# Point mutations in a nanobody designed against Tad2

The target is a Thoeris anti-defense Tad2 family protein from Limosilactobacillus.

Target sequence: MKISEAIEKAEKAGTNRGIRQTTKWEDLRIVPTDTDKCCLVYEGDKLLSSRWNPKKEDLVADDWTLA

Starting nanobody, numbered sequentially rather than by an antibody scheme: DVQLVESGGGLVQAGGSLRVSCAASGRTSSDIFTGWFRQAPGKEREFVAAIRLEDGRTYYADSVKGRFTISRDSAKNTVYLQMNSLKPEDTAVYYCAASPSEAFSKDEFEKNSNYWGQGTQVTVSS

The two are predicted to dock like this:
């Protein structure tokens, strides 16, 4: 699914785990926020970055799903 | 410059085990990922396993999960691939690869890898 649909579905699910791409590492996930924390990057439960820096190909991809 | 030398390949019977090694020489402190790809005759090169050198996190192709283990000896600048429960379909030339860049997928790791070994043959007989 597209990134925007994945975000909406992940928020509705209420798990706070965010979204992932099926073509990326299995435990890699993005947690979008509406706050100054921006989008968080995790591997499993380890915070890798508080600044997700996507490529254009990630933004337009159709490989997004719930983490 | 970094040079990668694989060793430990050979002939083994199905169900057996083998450990291949990737020794790095030169400036290895700039590398972020090291790992293994394999290529069987007539097939595309495929990802096997990788390790992030900073924190030791490991990544595996689905076809080898539970059977193969990648590990690192930082004192020797060497990465190992322990291959257990080997199957005939594991027969391939195994290539060591190293990347100075972060990668978030096997395809990025392959694309970002600028150092490759010559390969070591692993043959699994039935």
């Amino acid at each position: 699914m597209k990134i925007s649909e994945a975000i909406e579905k992940a928020e509705k699910a209420g798990t706070n785990r965010g979204i992932r791409q099926t073509t990326k590492w299995e435990d890699l996930r993005i947690v979008p926020t509406d706050t100054d924390k921006c989008c968080l990057v995790y591997e499993g439960d380890k915070l890798l970055s508080s600044r997700w820096n996507p490529k254009k190909e990630d933004l337009v991809a159709d490989d997004w799903t719930l983490a | 410059d970094v040079q990668l030398v694989e060793s430990g390949g050979g002939l083994v019977q199905a169900g057996g085990s083998l450990r291949v090694s990737c020794a790095a020489s030169g400036r290895t402190s700039s590398d972020i990922f090291t790992g293994w790809f394999r290529q069987a005759p007539g097939k595309e090169r495929e990802f096997v396993a990788a390790i992030r050198l900073e924190d030791g996190r490991t990544y595996y192709a689905d076809s080898v999960k539970g059977r193969f283990t990648i590990s690192r000896d930082s004192a020797k600048n060497t990465v190992y691939l322990q291959m257990n429960s080997l199957k005939p379909e594991d027969t391939a030339v195994y290539y060591c690869a190293a990347s100075p860049s972060e990668a978030f997928s096997k395809d990025e790791f392959e694309k970002n890898s600028n150092y490759w070994g010559q390969g070591t043959q692993v043959t699994v007989s039935s």

All structures and effects on binding described here come from computation, not measurement.

## Variant 1: phenylalanine in place of Glu102

With phenylalanine in place of the binder's Glu102, predicted binding appears unaffected. The CDR3 glutamate has no steady partner, and the new ring only grazes target Leu48, probably burying too little surface to matter. Elsewhere, binder Tyr59 stops packing against target Glu43, and binder Arg52 nears the like charge of target Lys46. The starting design remains the current lead.

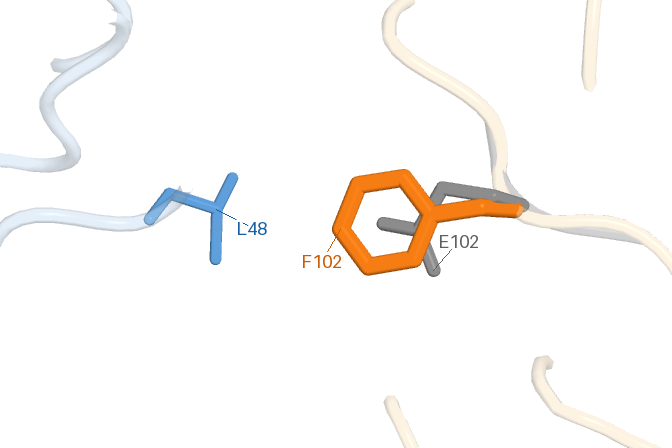
Phenylalanine (orange) in place of binder Glu102 (gray), with target Leu48 (blue). These views use one predicted model apiece and draw its polar contacts as dashes; a bond that most other predictions lack is treated as absent in the text.

## Variant 2: glutamate in place of Phe104

Glutamate in place of Phe104 in CDR3 gives no change in predicted binding. Both residues touch target Leu28 and form a backbone-to-backbone hydrogen bond with target Trp25. Glutamate adds packing and a salt bridge with target Lys24, but lies near the negative target Asp58. Binder Asp55 also loses its salt bridge to target Lys46 and approaches target Glu43, so gains and losses may cancel. The mutation is not kept.

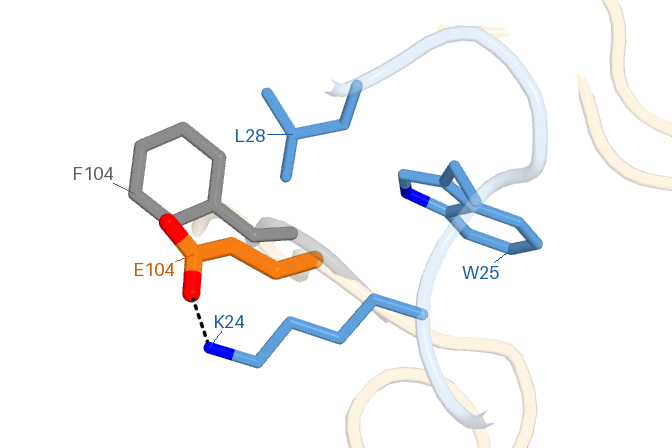
Glutamate in place of binder Phe104, with target Lys24, Trp25 and Leu28.

## Variant 3: arginine in place of Ser105

The computed effect of arginine in place of the binder's Ser105 is strongly unfavorable. This small CDR3 serine rests against target Lys24, whereas the arginine variant cannot be placed reliably on the target. Added bulk and a positive charge beside a lysine are both plausible causes. Serine stays.

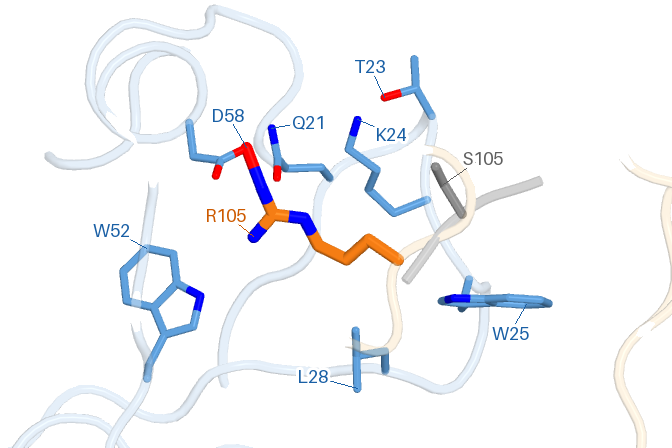
Arginine in place of binder Ser105, with target residues including Thr23, Lys24, Trp25 and Asp58.

## Variant 4: threonine in place of Ser105

With threonine in place of the binder's Ser105, modelled binding appears diminished. Threonine keeps the hydroxyl and adds only a methyl group, yet the binding geometry becomes uncertain. The serine's spot against target Lys24 may leave little room for branching, and the current lead is unchanged.

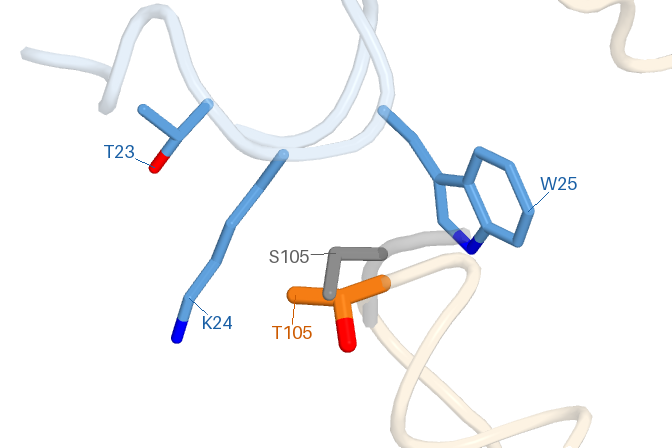
Threonine in place of binder Ser105, with target Thr23, Lys24 and Trp25.

## Variant 5: serine in place of Tyr59

Serine in place of Tyr59 in CDR2 yields a worse predicted binder. The tyrosine lies against target Trp25 and Glu43 and hydrogen-bonds to the latter. The variant has no dependable modelled position, but serine is presumably too short to supply either the ring's packing or the hydroxyl's reach. Tyrosine is retained.

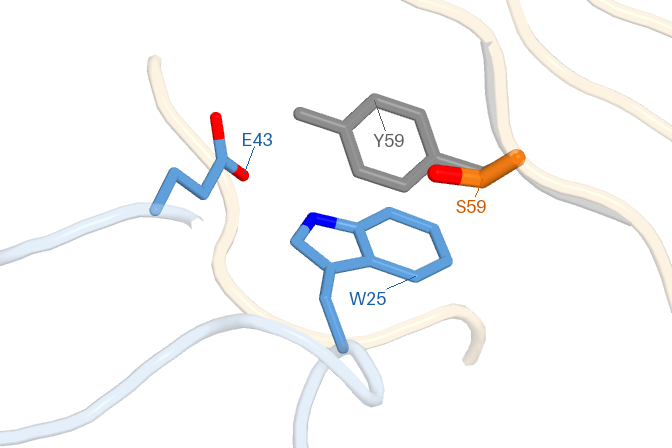
Serine in place of binder Tyr59, overlaid on the current lead's pose, with target Trp25 and Glu43.

## Variant 6: tyrosine in place of Ser105

For tyrosine in place of the binder's Ser105, the predicted effect on binding is unfavorable. No well-defined arrangement replaces the serine's contact with target Lys24. Crowding by the large ring is a reasonable inference, and the mutation is dropped.

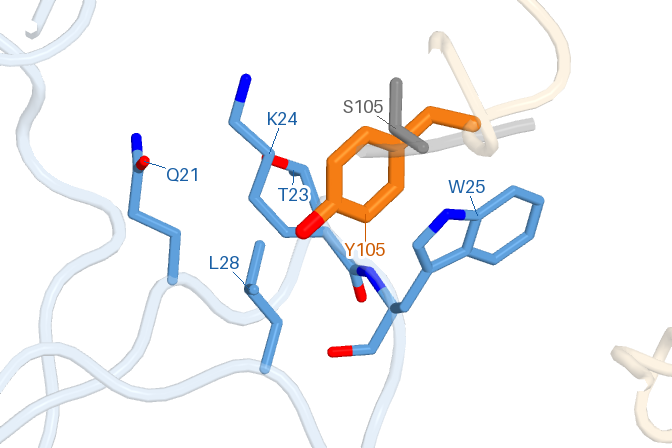
Tyrosine in place of binder Ser105, overlaid on the current lead's pose, with target Gln21, Thr23, Lys24, Trp25 and Leu28.

## Variant 7: proline in place of Lys106

With proline in place of Lys106 in CDR3, computed binding appears unaffected. Both residues pack against target Trp25, suggesting that this contact relies on aliphatic carbon more than on charge. Binder Asp55 loses its salt bridge to target Lys46, and binder Tyr59 its packing against target Glu43, without evident net cost. The current lead keeps lysine.

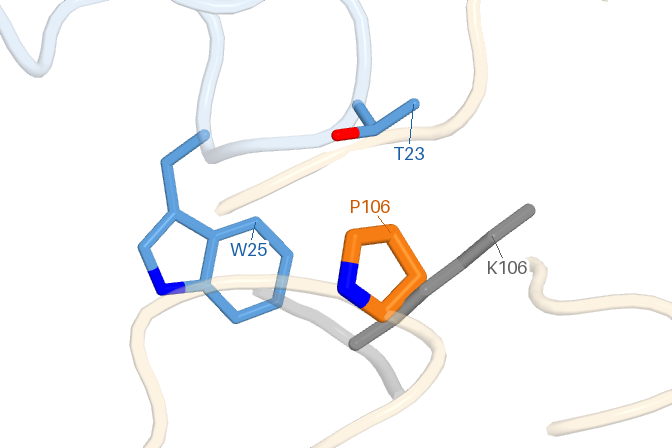
Proline in place of binder Lys106, with target Thr23 and Trp25.

## Variant 8: valine in place of Phe104

Valine in place of the binder's Phe104 brings no change in expected binding. It preserves the contact with target Leu28 and the backbone hydrogen bond to target Trp25, and also touches target Lys24. An aromatic ring seems dispensable in this background, perhaps because the hydrogen bond needs only the main chain. Valine is not carried forward.

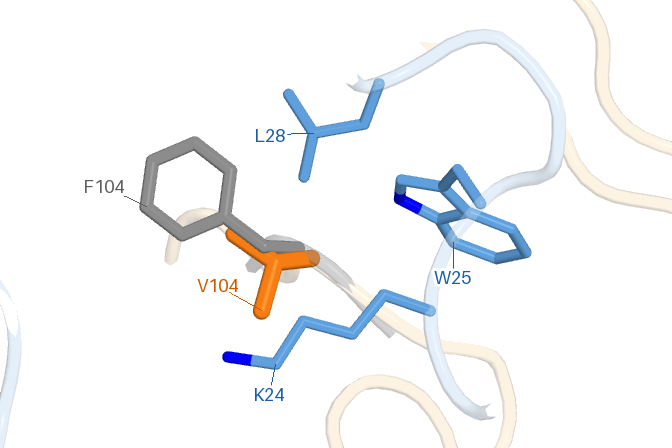
Valine in place of binder Phe104, with target Lys24, Trp25 and Leu28.

## Variant 9: tryptophan in place of Arg52

The modelled effect of tryptophan in place of Arg52 in CDR2 is unfavorable. Arginine forms a salt bridge with target Glu43, which a bulky, neutral indole cannot reproduce. That loss is a likely cause, although the variant's placement is too uncertain to show new contacts. Arginine stays.

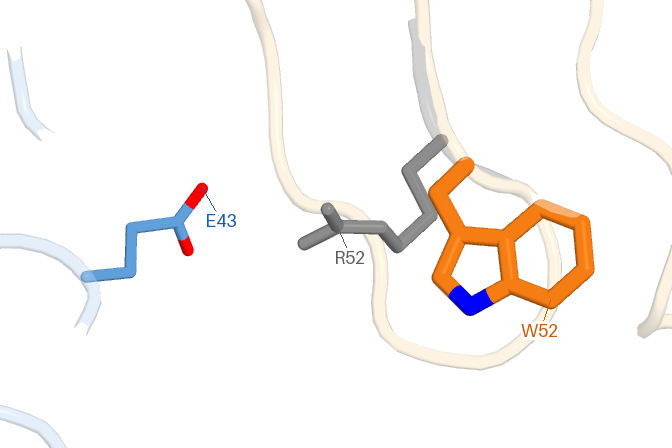
Tryptophan in place of binder Arg52, with target Glu43.

## Variant 10: glycine in place of Tyr59

With glycine in place of the binder's Tyr59, predicted binding appears greatly diminished. The side chain that meets target Trp25 and Glu43 is gone entirely, and no reliable complex emerges. The penalty exceeds that of serine, possibly because glycine also loosens the backbone. The current lead stands.

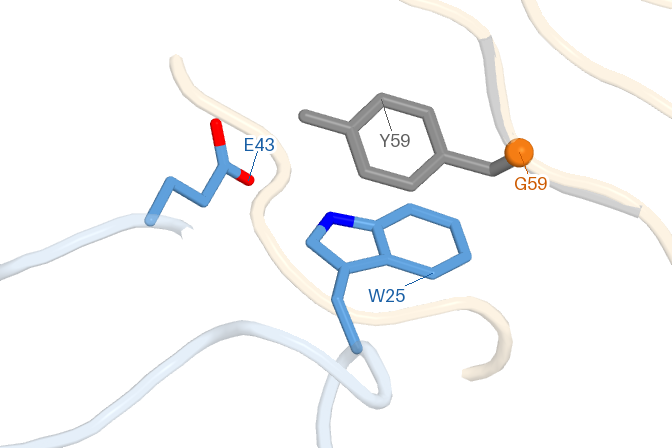
Glycine in place of binder Tyr59, overlaid on the current lead's pose, with target Trp25 and Glu43.

## Variant 11: threonine in place of Glu108

Threonine in place of Glu108 in CDR3 makes a far worse predicted binder. The glutamate forms a salt bridge with target Lys24, despite lying near the like charge of target Glu57. With short, neutral threonine the binding mode is unresolved, suggesting that the bridge outweighs that repulsion. Glutamate is retained.

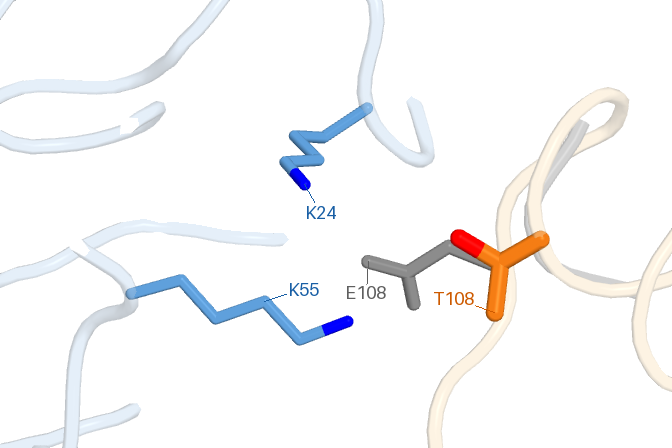
Threonine in place of binder Glu108, overlaid on the current lead's pose, with target Lys24 and Lys55.

## Variant 12: arginine in place of Asp55

For arginine in place of Asp55 in CDR2, the computed effect on binding is strongly favorable. Aspartate forms a salt bridge with target Lys46, whereas arginine packs along that lysine and bridges to target Glu43.

Its neighbors adjust as well. Binder Arg57 trades its salt bridge with target Glu43 for one with target Glu26, while binder Arg52 and Tyr59 gain packing against target Glu43 and Glu26, respectively. A more positive loop probably suits this largely acidic surface, and the new arginine may free Arg57 to engage another carboxylate. This variant becomes the current lead.

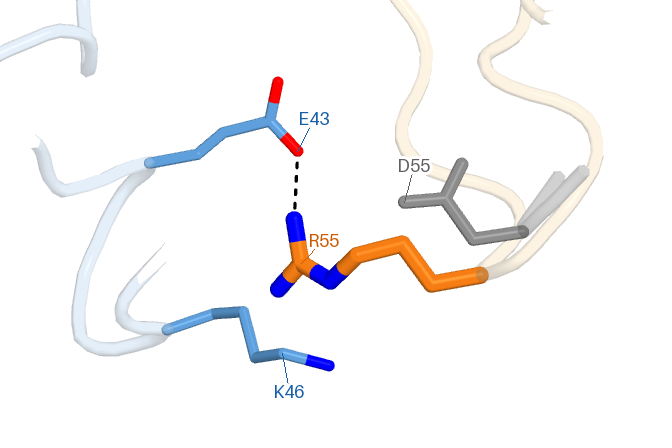
Arginine in place of binder Asp55, with target Glu43 and Lys46.

## Variant 13: glutamate in place of Phe104

With glutamate in place of Phe104 in the new lead, modelled binding appears greatly diminished. As in variant 2, glutamate keeps the contacts with target Trp25 and Leu28, bridges to target Lys24 and sits near target Asp58. This time, however, binder Arg52 loses its packing against target Glu43, and binder Arg57 and Tyr59 lose their contacts with target Glu26.

These interactions arrived with binder Arg55, so their loss may explain why a previously neutral mutation is now costly. Tolerance in one background need not transfer to another. The mutation is discarded.

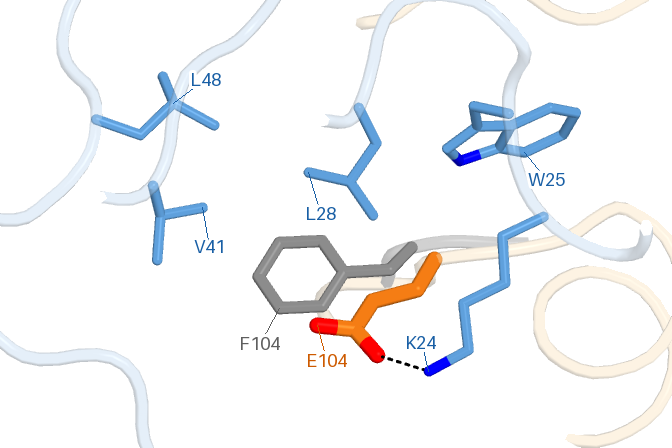
Glutamate in place of binder Phe104, with target Lys24, Trp25, Leu28, Val41 and Leu48.

## Variant 14: tryptophan in place of Lys106

Tryptophan in place of the binder's Lys106 gives a worse predicted binder. Lysine lies against target Trp25, but the larger indole only brushes it. Binder Phe104 gains contacts with target Lys24 and Val41, yet these apparently fail to offset other changes: binder Arg57 and Tyr59 disengage from target Glu26, Tyr59 stops packing against target Asp27, and binder Glu108 nears the negative target Asp58. Lysine stays.

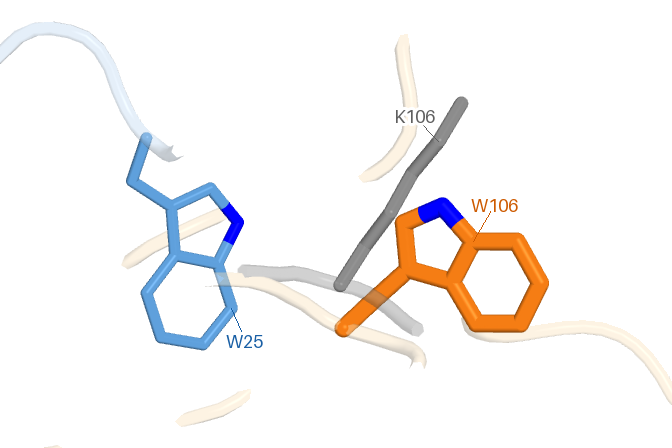
Tryptophan in place of binder Lys106, with target Trp25.

## Variant 15: leucine in place of Ser105

The expected effect of leucine in place of the binder's Ser105 is strongly unfavorable. Serine's contact with target Lys24 again gives way to an uncertain complex. Every replacement tested here is larger than serine, consistent with a tight space, although size alone cannot explain why leucine costs more than tyrosine did in the earlier background. The current lead is unchanged.

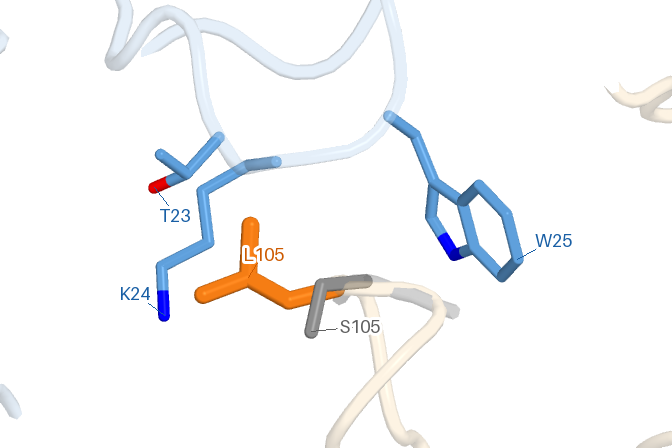
Leucine in place of binder Ser105, overlaid on the current lead's pose, with target Thr23, Lys24 and Trp25.

## Variant 16: tyrosine in place of Phe104

With tyrosine in place of the binder's Phe104, predicted binding appears enhanced. Tyrosine retains the backbone hydrogen bond with target Trp25 and the packing against target Leu28, and extends to target Val41. Binder Arg52 also gains contact with target Leu48. The added hydroxyl has no identified hydrogen-bond partner, so the benefit may come from fuller coverage of these nonpolar strand residues. This variant becomes the current lead.

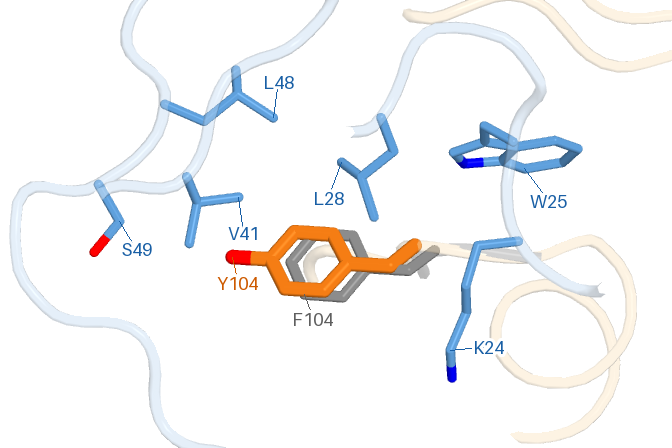
Tyrosine in place of binder Phe104, with target Lys24, Trp25, Leu28, Val41, Leu48 and Ser49.

## Final design and target preferences

The best design overall is variant 16, carrying arginine in place of Asp55 and tyrosine in place of Phe104. It is predicted to bind far better than the starting nanobody, and its interface is modelled with moderate confidence.

Final sequence: DVQLVESGGGLVQAGGSLRVSCAASGRTSSDIFTGWFRQAPGKEREFVAAIRLERGRTYYADSVKGRFTISRDSAKNTVYLQMNSLKPEDTAVYYCAASPSEAYSKDEFEKNSNYWGQGTQVTVSS

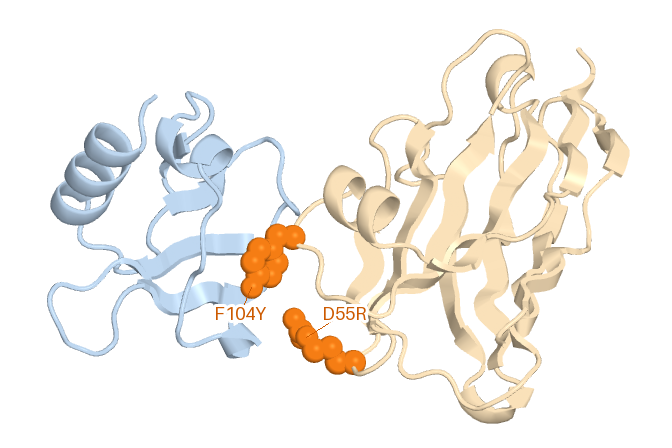
The final complex, with the target in pale blue, the binder in pale orange, and binder Arg55 and Tyr104 as orange spheres.

The predictions favor a binder that surrounds the target's loop residue Trp25 with aromatic and aliphatic surface. Binder Phe33, Phe47, Tyr59, Lys106 and Phe109 supply it, while the backbones of Ala103 and Tyr104 add hydrogen bonds. Binder position 59 prefers tyrosine to small residues, and position 106 accepts proline in the starting background. At position 104, tyrosine does best, reaching both target Leu28 and Val41.

Around this core, the predictions favor complementary charge. Binder Arg52, Arg55, Arg57 and Lys65 face the acidic patch formed by target Glu26, Asp27 and Glu43. Target Lys24 is best met by an acidic side chain at binder position 108 and a small serine at 105.

The binder changes to avoid, on this computed evidence, are enlarging Ser105, shrinking Tyr59, removing the salt bridges of Arg52 or Glu108, placing tryptophan at 106, and combining glutamate at 104 with Arg55.